# Side-chain substitutions in a minibinder against a MarR family regulator

The binder covered a largely helical surface of a DNA-binding MarR family transcriptional regulator from Cellulomonadaceae. This surface combined a nonpolar stretch of leucines, valines and alanines near the target's C-terminal end with a mixture of nonpolar and charged residues nearer its N-terminus. All structures and outcomes below were computed by a model, and none was tested experimentally.

Target sequence: MTSEREHLLDDVQRLEADLAAARLTEQTDSLLASNLTVQQLRALMFVVHRSPLTTGDLAHLLKVAPNVATGIIQRLVERELISRSEDEHDRRVKLLVPTALGRTLLGDVQDSAKLQRRALLENLDDAQLDALRSVLAVLSEAASASVWPAYDALARQHSCACSAGTHAEADATAVAARAAS

Starting binder, 71 residues: MRYPFLSPEVVRRIEEIAEETGAFSAETLLRFAQGVAFSARLSAAFAAGDDEAMQRVLDDLQRVRDEARSR

This is the structural model for those sequences.
Amino acid sequence: MTSEREHLLDDVQRLEADLAAARLTEQTDSLLASNLTVQQLRALMFVVHRSPLTTGDLAHLLKVAPNVATGIIQRLVERELISRSEDEHDRRVKLLVPTALGRTLLGDVQDSAKLQRRALLENLDDAQLDALRSVLAVLSEAASASVWPAYDALARQHSCACSAGTHAEADATAVAARAAS
Amino acid sequence: MRYPFLSPEVVRRIEEIAEETGAFSAETLLRFAQGVAFSARLSAAFAAGDDEAMQRVLDDLQRVRDEARSR
């Protein structure tokens, strides 16, 4: 193999790795750009995780009036994130199910999509995989440190609230509010 | 580029990883990390049923959308 051909092969491999890395961020970038409102996002998450749902089920879960739920559903259908189907046992009942696009937008992928993600990662060399692993380790450590250190600081500052049953929920809310700002 | 879902310390550490490994640009690793952090916060807020946390995540998302649009 000539040195010109080896250089070309190396360039192709680098470009493939760059494309694979870009694909790893694509789904999350799409969610960031989606312009979904809070209620539309909550509705999509319920349909993805609790499907199949009736319109009434969704209205109940969202704690909104049925006409409000219908408007949210229409917006999600127009964006092709969910669809309506008929119940096999009662064709008058309309069931809400996610589309492939809706599942992909939320990153809630089926086993076959997990295999596709693995195949993309297998295009990366060992150094690239190690860099991604190192980034994920930093994020995991930071998430743990945000929860535990803030919790400890609150406990030392006021008093040990260890005897307060489901104690951590109130403190976690205060910690989460400060961490978010 | 701004990374509202990553603390300044996390940003610095990821920039160090990019320099030490040379495997990706810092921008690529930071975009990857921001996406992971955003998705983790969103999923955690939804699983907890915490509407205020959900709203804060979406407020942060809106800031990213606004900054991207102004460019």
């Amino acid at each position: 193999m000539t040195s010109e051909r080896e250089h070309l092969l190396d360039d192709v491999q680098r470009l493939e790795a760059d494309l694979a890395a870009a694909r790893l961020t694509e789904q999350t970038d799409s969610l960031l750009a989606s312009n979904l409102t809070v209620q539309q996002l909550r509705a999509l998450m319920f349909v993805v995780h609790r499907s199949p749902l009736t319109t009434g089920d969704l209205a109940h879960l969202l704690k909104v009036a049925p006409n409000v739920a219908t408007g949210i559903i229409q917006r999600l259908v127009e964006r092709e994130l969910i669809s309506r189907s008929e119940d096999e046992h009662d064709r008058r009942v309309k069931l809400l199910v996610p589309t492939a696009l809706g599942r992909t937008l939320l990153g809630d992928v089926q086993d076959s999509a997990k295999l596709q993600r693995r195949a993309l990662l297998e295009n990366l060399d060992d150094a690239q995989l190690d860099a991604l692993r190192s980034v994920l380790a930093v994020l995991s450590e930071a998430a743990s440190a945000s929860v535990w250190p803030a919790y400890d600081a609150l406990a030392r500052q006021h008093s040990c609230a260890c005897s307060a049953g489901t104690h951590a929920e109130a403190d976690a809310t205060a910690v989460a509010a400060r961490a978010a700002s | 580029m701004r990374y509202p879902f990553l603390s300044p310390e996390v940003v610095r550490r990821i920039e160090e990883i990019a320099e030490e490994t040379g495997a990706f640009s810092a921008e690529t690793l930071l975009r990857f990390a921001q996406g992971v952090a955003f998705s983790a916060r969103l999923s955690a807020a939804f699983a907890a049923g915490d509407d205020e946390a959900m709203q804060r995540v979406l407020d942060d998302l809106q800031r990213v959308r606004d900054e991207a649009r102004s460019r």

The binder's first helix lay along target A131, S134, V135 and V138, and the following loop placed F24 against target Q128 and L132. Its second helix ran from target L136 and L139 to M45, and its third met target L32, V38 and R42. Each trial altered the working design, the best binder up to that point, and was compared with it.

## 1. Position 46

Changing F to L at position 46 left predicted binding about the same. In the binder's second helix, the phenylalanine had rested against target M45, F46 and H49, whereas leucine met R42 and M45. Binder T28 gained a hydrogen bond to target D18, while binder M54 and L58 lost contact with target L41. These changes may have offset each other, and F46 stayed.

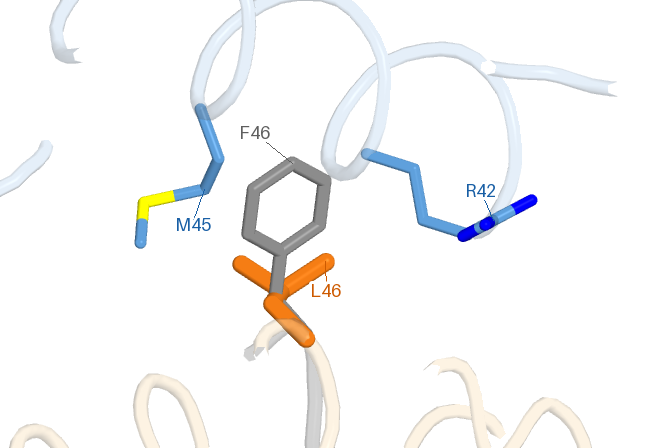
F to L at position 46 beside target R42 and M45, with the old side chain gray, the new one orange and target residues blue. The close-ups each come from a single predicted structure, whose polar contacts are dashed; the text follows the consensus of the predictions, so the two can differ.

## 2. Position 41

The substitution of R to M at position 41 made no real difference to predicted binding. This second-helix arginine had only grazed target A180. Methionine lay against target Y151, and binder A37 reached target W148, but the added nonpolar contact brought no evident benefit. R41 was retained.

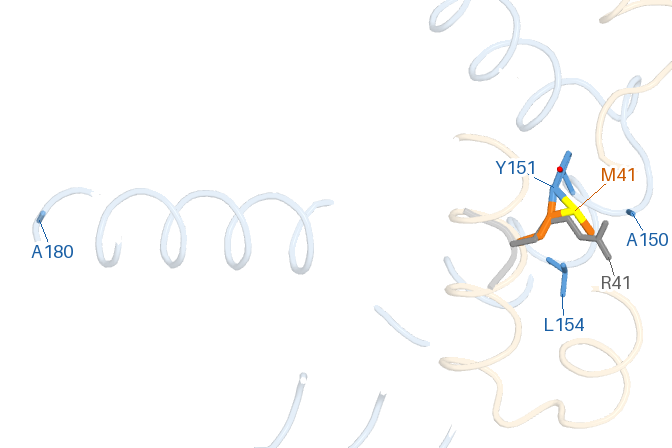
R to M at position 41, with target A150, Y151, L154 and A180.

## 3. Position 58

With L to K at position 58, the binder was less likely to bind, by the model. Leucine in the third helix had contacted target V38 and L41, and the variant could not be placed reliably. A charged amine probably suited this nonpolar patch poorly, and the substitution was dropped.

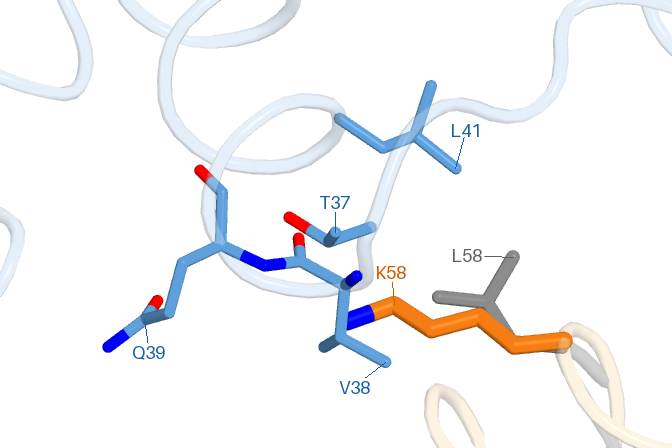
L to K at position 58, near target V38 and L41.

## 4. Positions 35 and 65

Together, G to D at position 35 and R to H at position 65 were predicted to strengthen binding. Both original residues had made only marginal contact. Aspartate in the second helix formed a hydrogen bond to target T25, and histidine in the third settled against target L32.

The binder shifted, bringing its D51 and M54 against target V38 and breaking the salt bridge from its R31 to target D29. The contributions of the substitutions could not be separated, and both entered the working design.

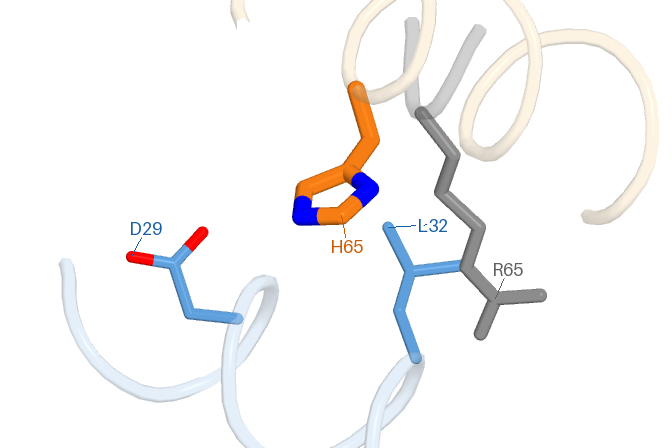
R to H at position 65, with target D29 and L32.

## 5. Positions 29 and 61

Pairing L to V at position 29 with L to P at position 61 was predicted to weaken binding greatly. Binder L29 had touched target V135, and binder L61 had covered target T28 and L32. The model found no dependable arrangement for the variant. Valine has a shorter reach and proline disrupts helices, so either could have been responsible. Neither was kept.

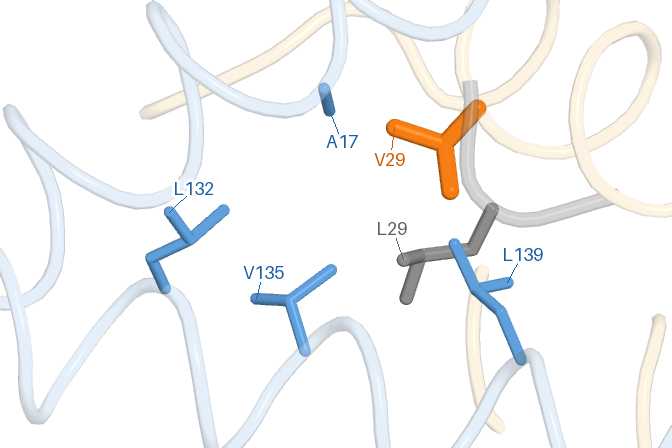
L to V at position 29, with target L132, V135 and L139.

## 6. Position 13

Predicted binding was essentially unchanged by R to H at position 13. Histidine preserved this first-helix position's contact with target V138 but lost the arginine's salt bridge to target E141. That charge pair therefore seemed dispensable, although R13 remained in the working design.

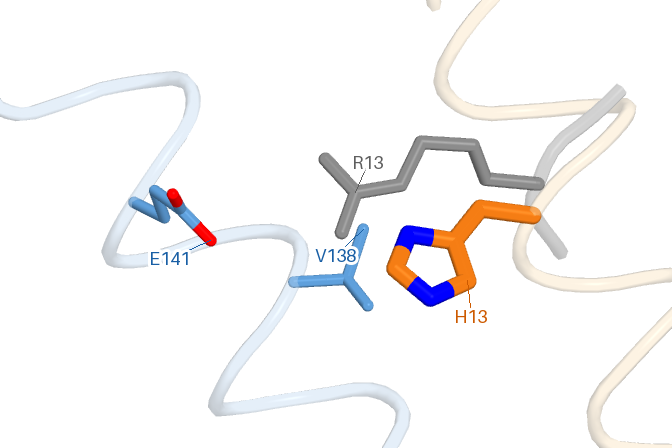
R to H at position 13, beside target V138 and E141.

## 7. Positions 24 and 47

The combination of F to L at position 24 and A to G at position 47 left the binder about as likely to bind, by the model. In the loop, leucine kept contact with target A17, Q128 and L132, exchanging L124 and A131 for D18 and A21. Binder A47 had just brushed target H158, and glycine made no consistent contact. The binder moved, and its D35 lost the hydrogen bond to target T25. The pair was not adopted.

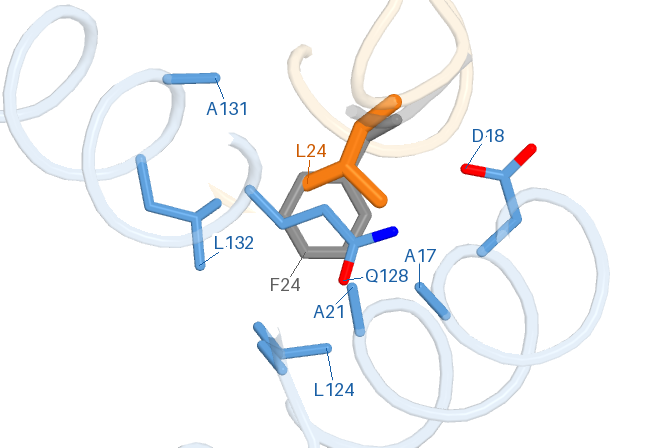
F to L at position 24, with target A17, A21, Q128 and L132.

## 8. Position 24

On its own, F to Y at position 24 had no clear effect on predicted binding. Tyrosine met much the same target residues as phenylalanine, with A21 replacing L124. The binder again shifted and lost the hydrogen bond to target T25, while gaining contact with target V38 and W148. The site apparently accommodated the extra hydroxyl without rewarding it, so F24 stayed.

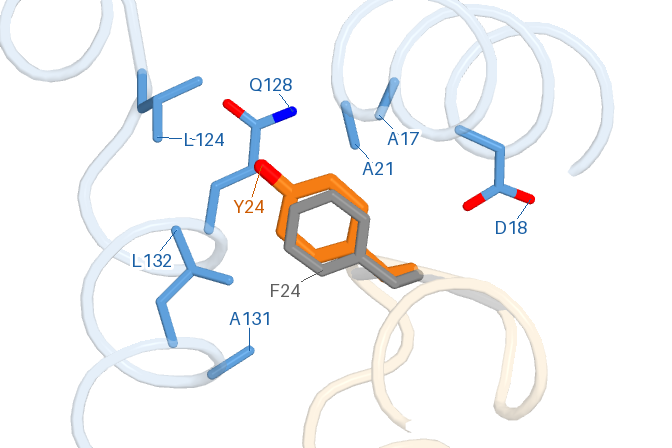
F to Y at position 24, with target A17, A21, Q128, A131 and L132.

## 9. Position 17

The model predicted that I to R at position 17 would weaken binding. Isoleucine in the first helix had fitted against target S134 and V135, whereas arginine met V138. The binder was displaced, and its D35 parted from target T25. A long, charged side chain probably could not reproduce the compact nonpolar fit, and I17 was retained.

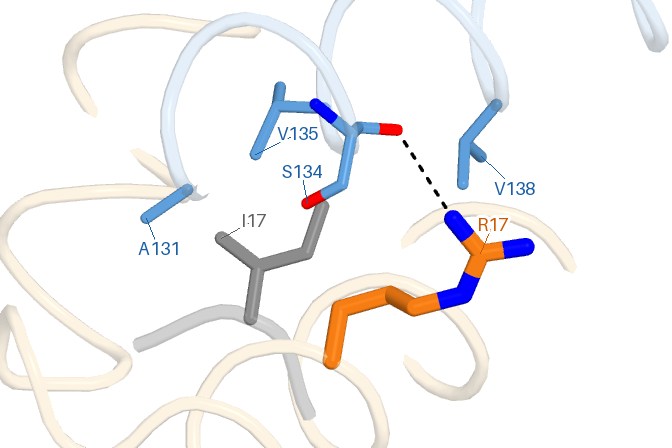
I to R at position 17, with target S134, V135 and V138.

## 10. Position 51

After D to S at position 51, the binder was more likely to bind, by the model. The third-helix aspartate had touched target V38 and formed a salt bridge with target R42, while serine scarcely reached either. Binder A23 also lost contact with target A127. These losses did not explain the result, though removing a charge from beside a valine may have helped. S51 was carried forward.

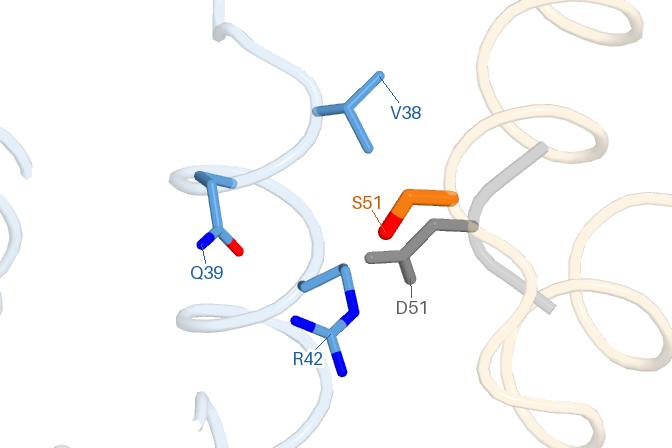
D to S at position 51, near target V38, Q39 and R42.

## 11. Positions 61 and 65

Introducing L to E at position 61 with H to R at position 65 was predicted to strengthen binding. Glutamate maintained the leucine's contacts with target T28 and L32, presumably through its nonpolar stem. Histidine had rested on target L32, while the restored arginine formed a salt bridge with target D29 and a hydrogen bond to the backbone of target T25.

Arginine had made little contact here in the starting binder, so its role seemed to depend on its surroundings. Neither substitution was tested alone, and both joined the working design.

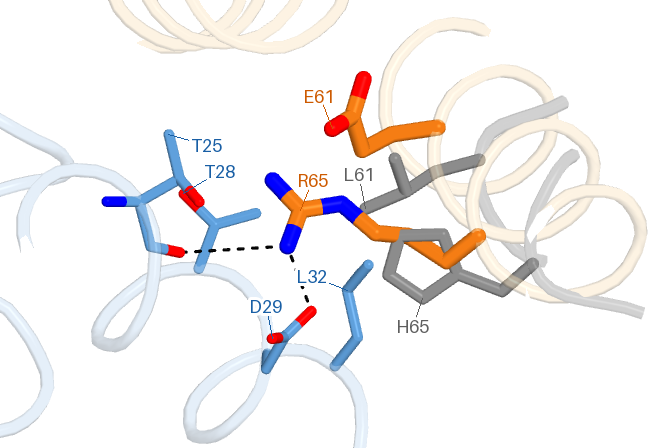
L to E at position 61 and H to R at position 65, with target T25, T28, D29 and L32.

## 12. Positions 24 and 25

F to L at position 24 plus S to N at position 25 made the binder far less likely to bind, by the model. Binder F24 had sat among target A17, A21, Q128, A131 and L132, and binder S25 had hydrogen bonded to target D18 through both backbone and side chain. The variant's placement was uncertain. Leucine had been tolerated in trial 7, which cast suspicion on asparagine, but the rest of the binder had differed then. Both were discarded.

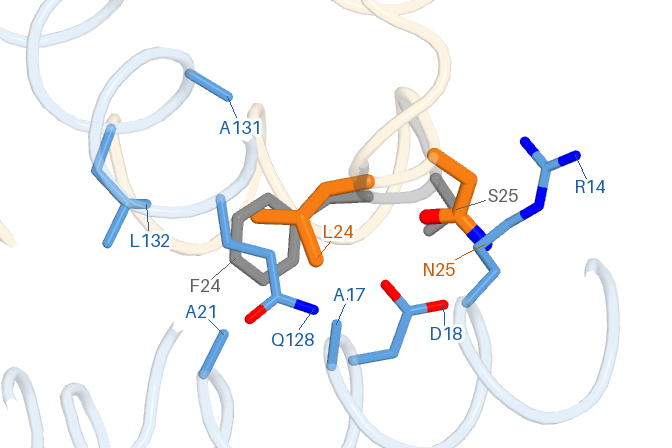
F to L at position 24 and S to N at position 25, with target D18, A21, Q128 and L132.

## 13. Positions 24 and 32

Combining F to E at position 24 with F to L at position 32 was predicted to weaken binding severely. The phenylalanines had both contacted target L132, with second-helix F32 also covering target V135 and L136. No trustworthy complex emerged. A charge in a mostly nonpolar site, a smaller side chain at position 32, or both could have accounted for this. The working design kept both rings.

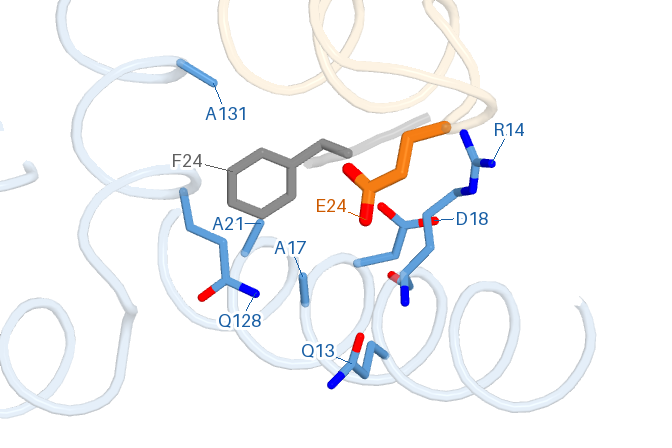
F to E at position 24, with target A17, D18, A21, Q128 and A131.

## 14. Positions 32 and 51

Binding was predicted to be much weaker with F to M at position 32 and S to A at position 51. The model could not settle on a position for this binder. Its F32 had been firmly against target L132, V135 and L136, while its S51 only skimmed target V38, Q39 and R42. Loss of the ring was thus the likelier cause, though it was not isolated. Neither substitution was retained.

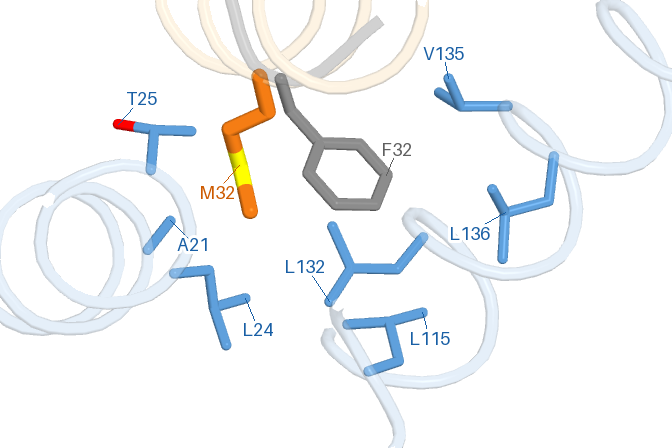
F to M at position 32, with target L24, L132, V135 and L136.

## 15. Position 28

The substitution of T to S at position 28 was predicted to strengthen binding. Both residues, early in the binder's second helix, touched target D18 and formed a hydrogen bond with it, so the contacts offered no explanation. Losing the methyl group may have eased the local fit while preserving the hydroxyl. S28 became part of the working design.

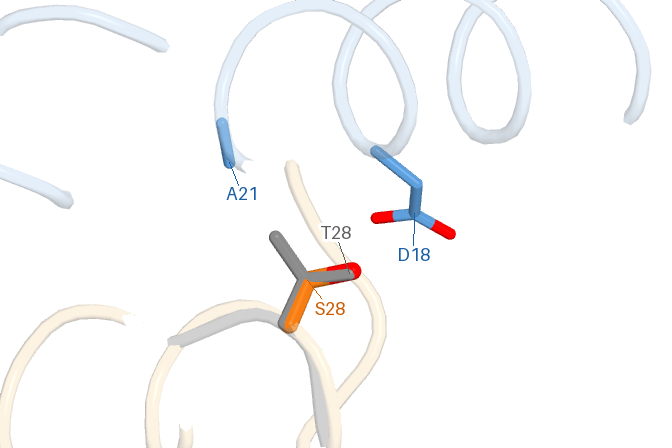
T to S at position 28, beside target D18 and A21.

## 16. Positions 17 and 24

By the model, I to F at position 17 with F to I at position 24 left the binder much less likely to bind. It adopted a different orientation. Position 17 lost target A131, S134 and V135 and found no lasting partner, while position 24 left its site beside target L132 for R14. Both new residues were nonpolar, suggesting that shape also mattered at one or both positions. The pair was set aside.

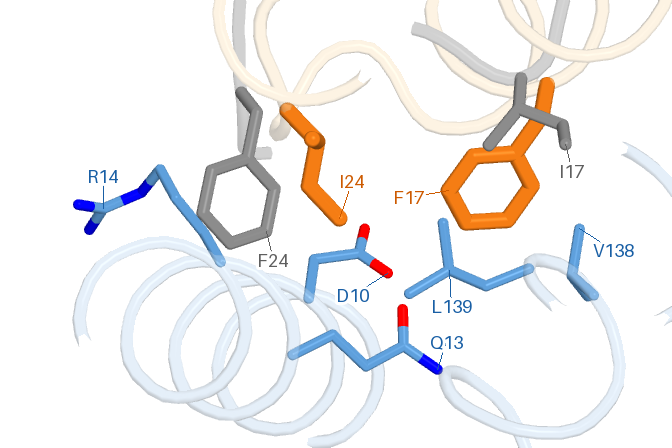
I to F at position 17 and F to I at position 24, with target R14, V138 and L139.

## 17. Position 25

S to W at position 25 was predicted to weaken binding sharply. The loop serine had hydrogen bonded to target D18, and the tryptophan variant had no reliable bound arrangement. The bulky ring removed the hydroxyl and probably crowded the loop, consistent with the suspicion about asparagine in trial 12. S25 stayed.

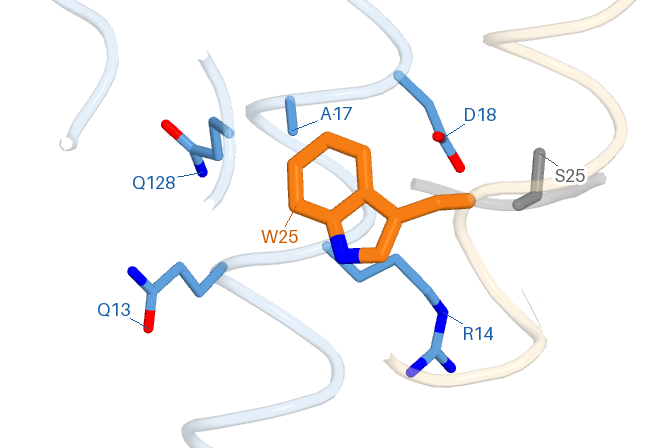
S to W at position 25, with target R14, A17, D18 and Q128.

## The resulting design

The best design overall came from trial 15. It was far more likely to bind than the starting binder, by the model, and its interface was predicted with confidence. It differed by T to S at position 28, G to D at 35, D to S at 51 and L to E at 61, with position 65 returned to arginine.

Final sequence: MRYPFLSPEVVRRIEEIAEETGAFSAESLLRFAQDVAFSARLSAAFAAGDSEAMQRVLDDEQRVRDEARSR

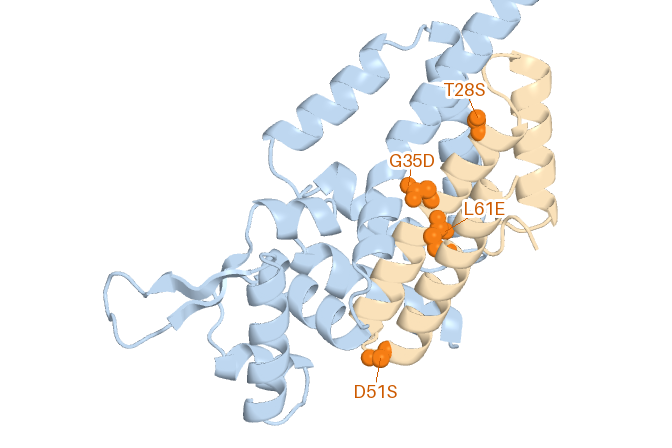
The whole final complex, with the target pale blue, the binder pale orange and side chains that differ from the start as orange spheres.

## What the predictions favored

The predictions favored nonpolar side chains along target A131 to L139, supplied by binder I17, F24, L29, F32 and V36, and leucine at binder position 58 beside target L41. Position 24 tolerated tyrosine, and leucine in one pairing. Both variants lacking F32 fared very poorly, although each carried another substitution.

Around these contacts, the model preferred serines at binder positions 25 and 28 facing target D18, and serine over aspartate at 51. Binder D35, E61 and R65 lay along target T25 to L32, with the arginine pairing with D29, but each was introduced alongside another change. The substitutions tried at binder positions 13, 41 and 46 mattered little.

The predictions argued against long, positively charged side chains at binder positions 17 and 58 and a bulky residue at 25. Less directly, they cautioned against a charge at 24, loss of the aromatic ring at 32 and proline within the third helix.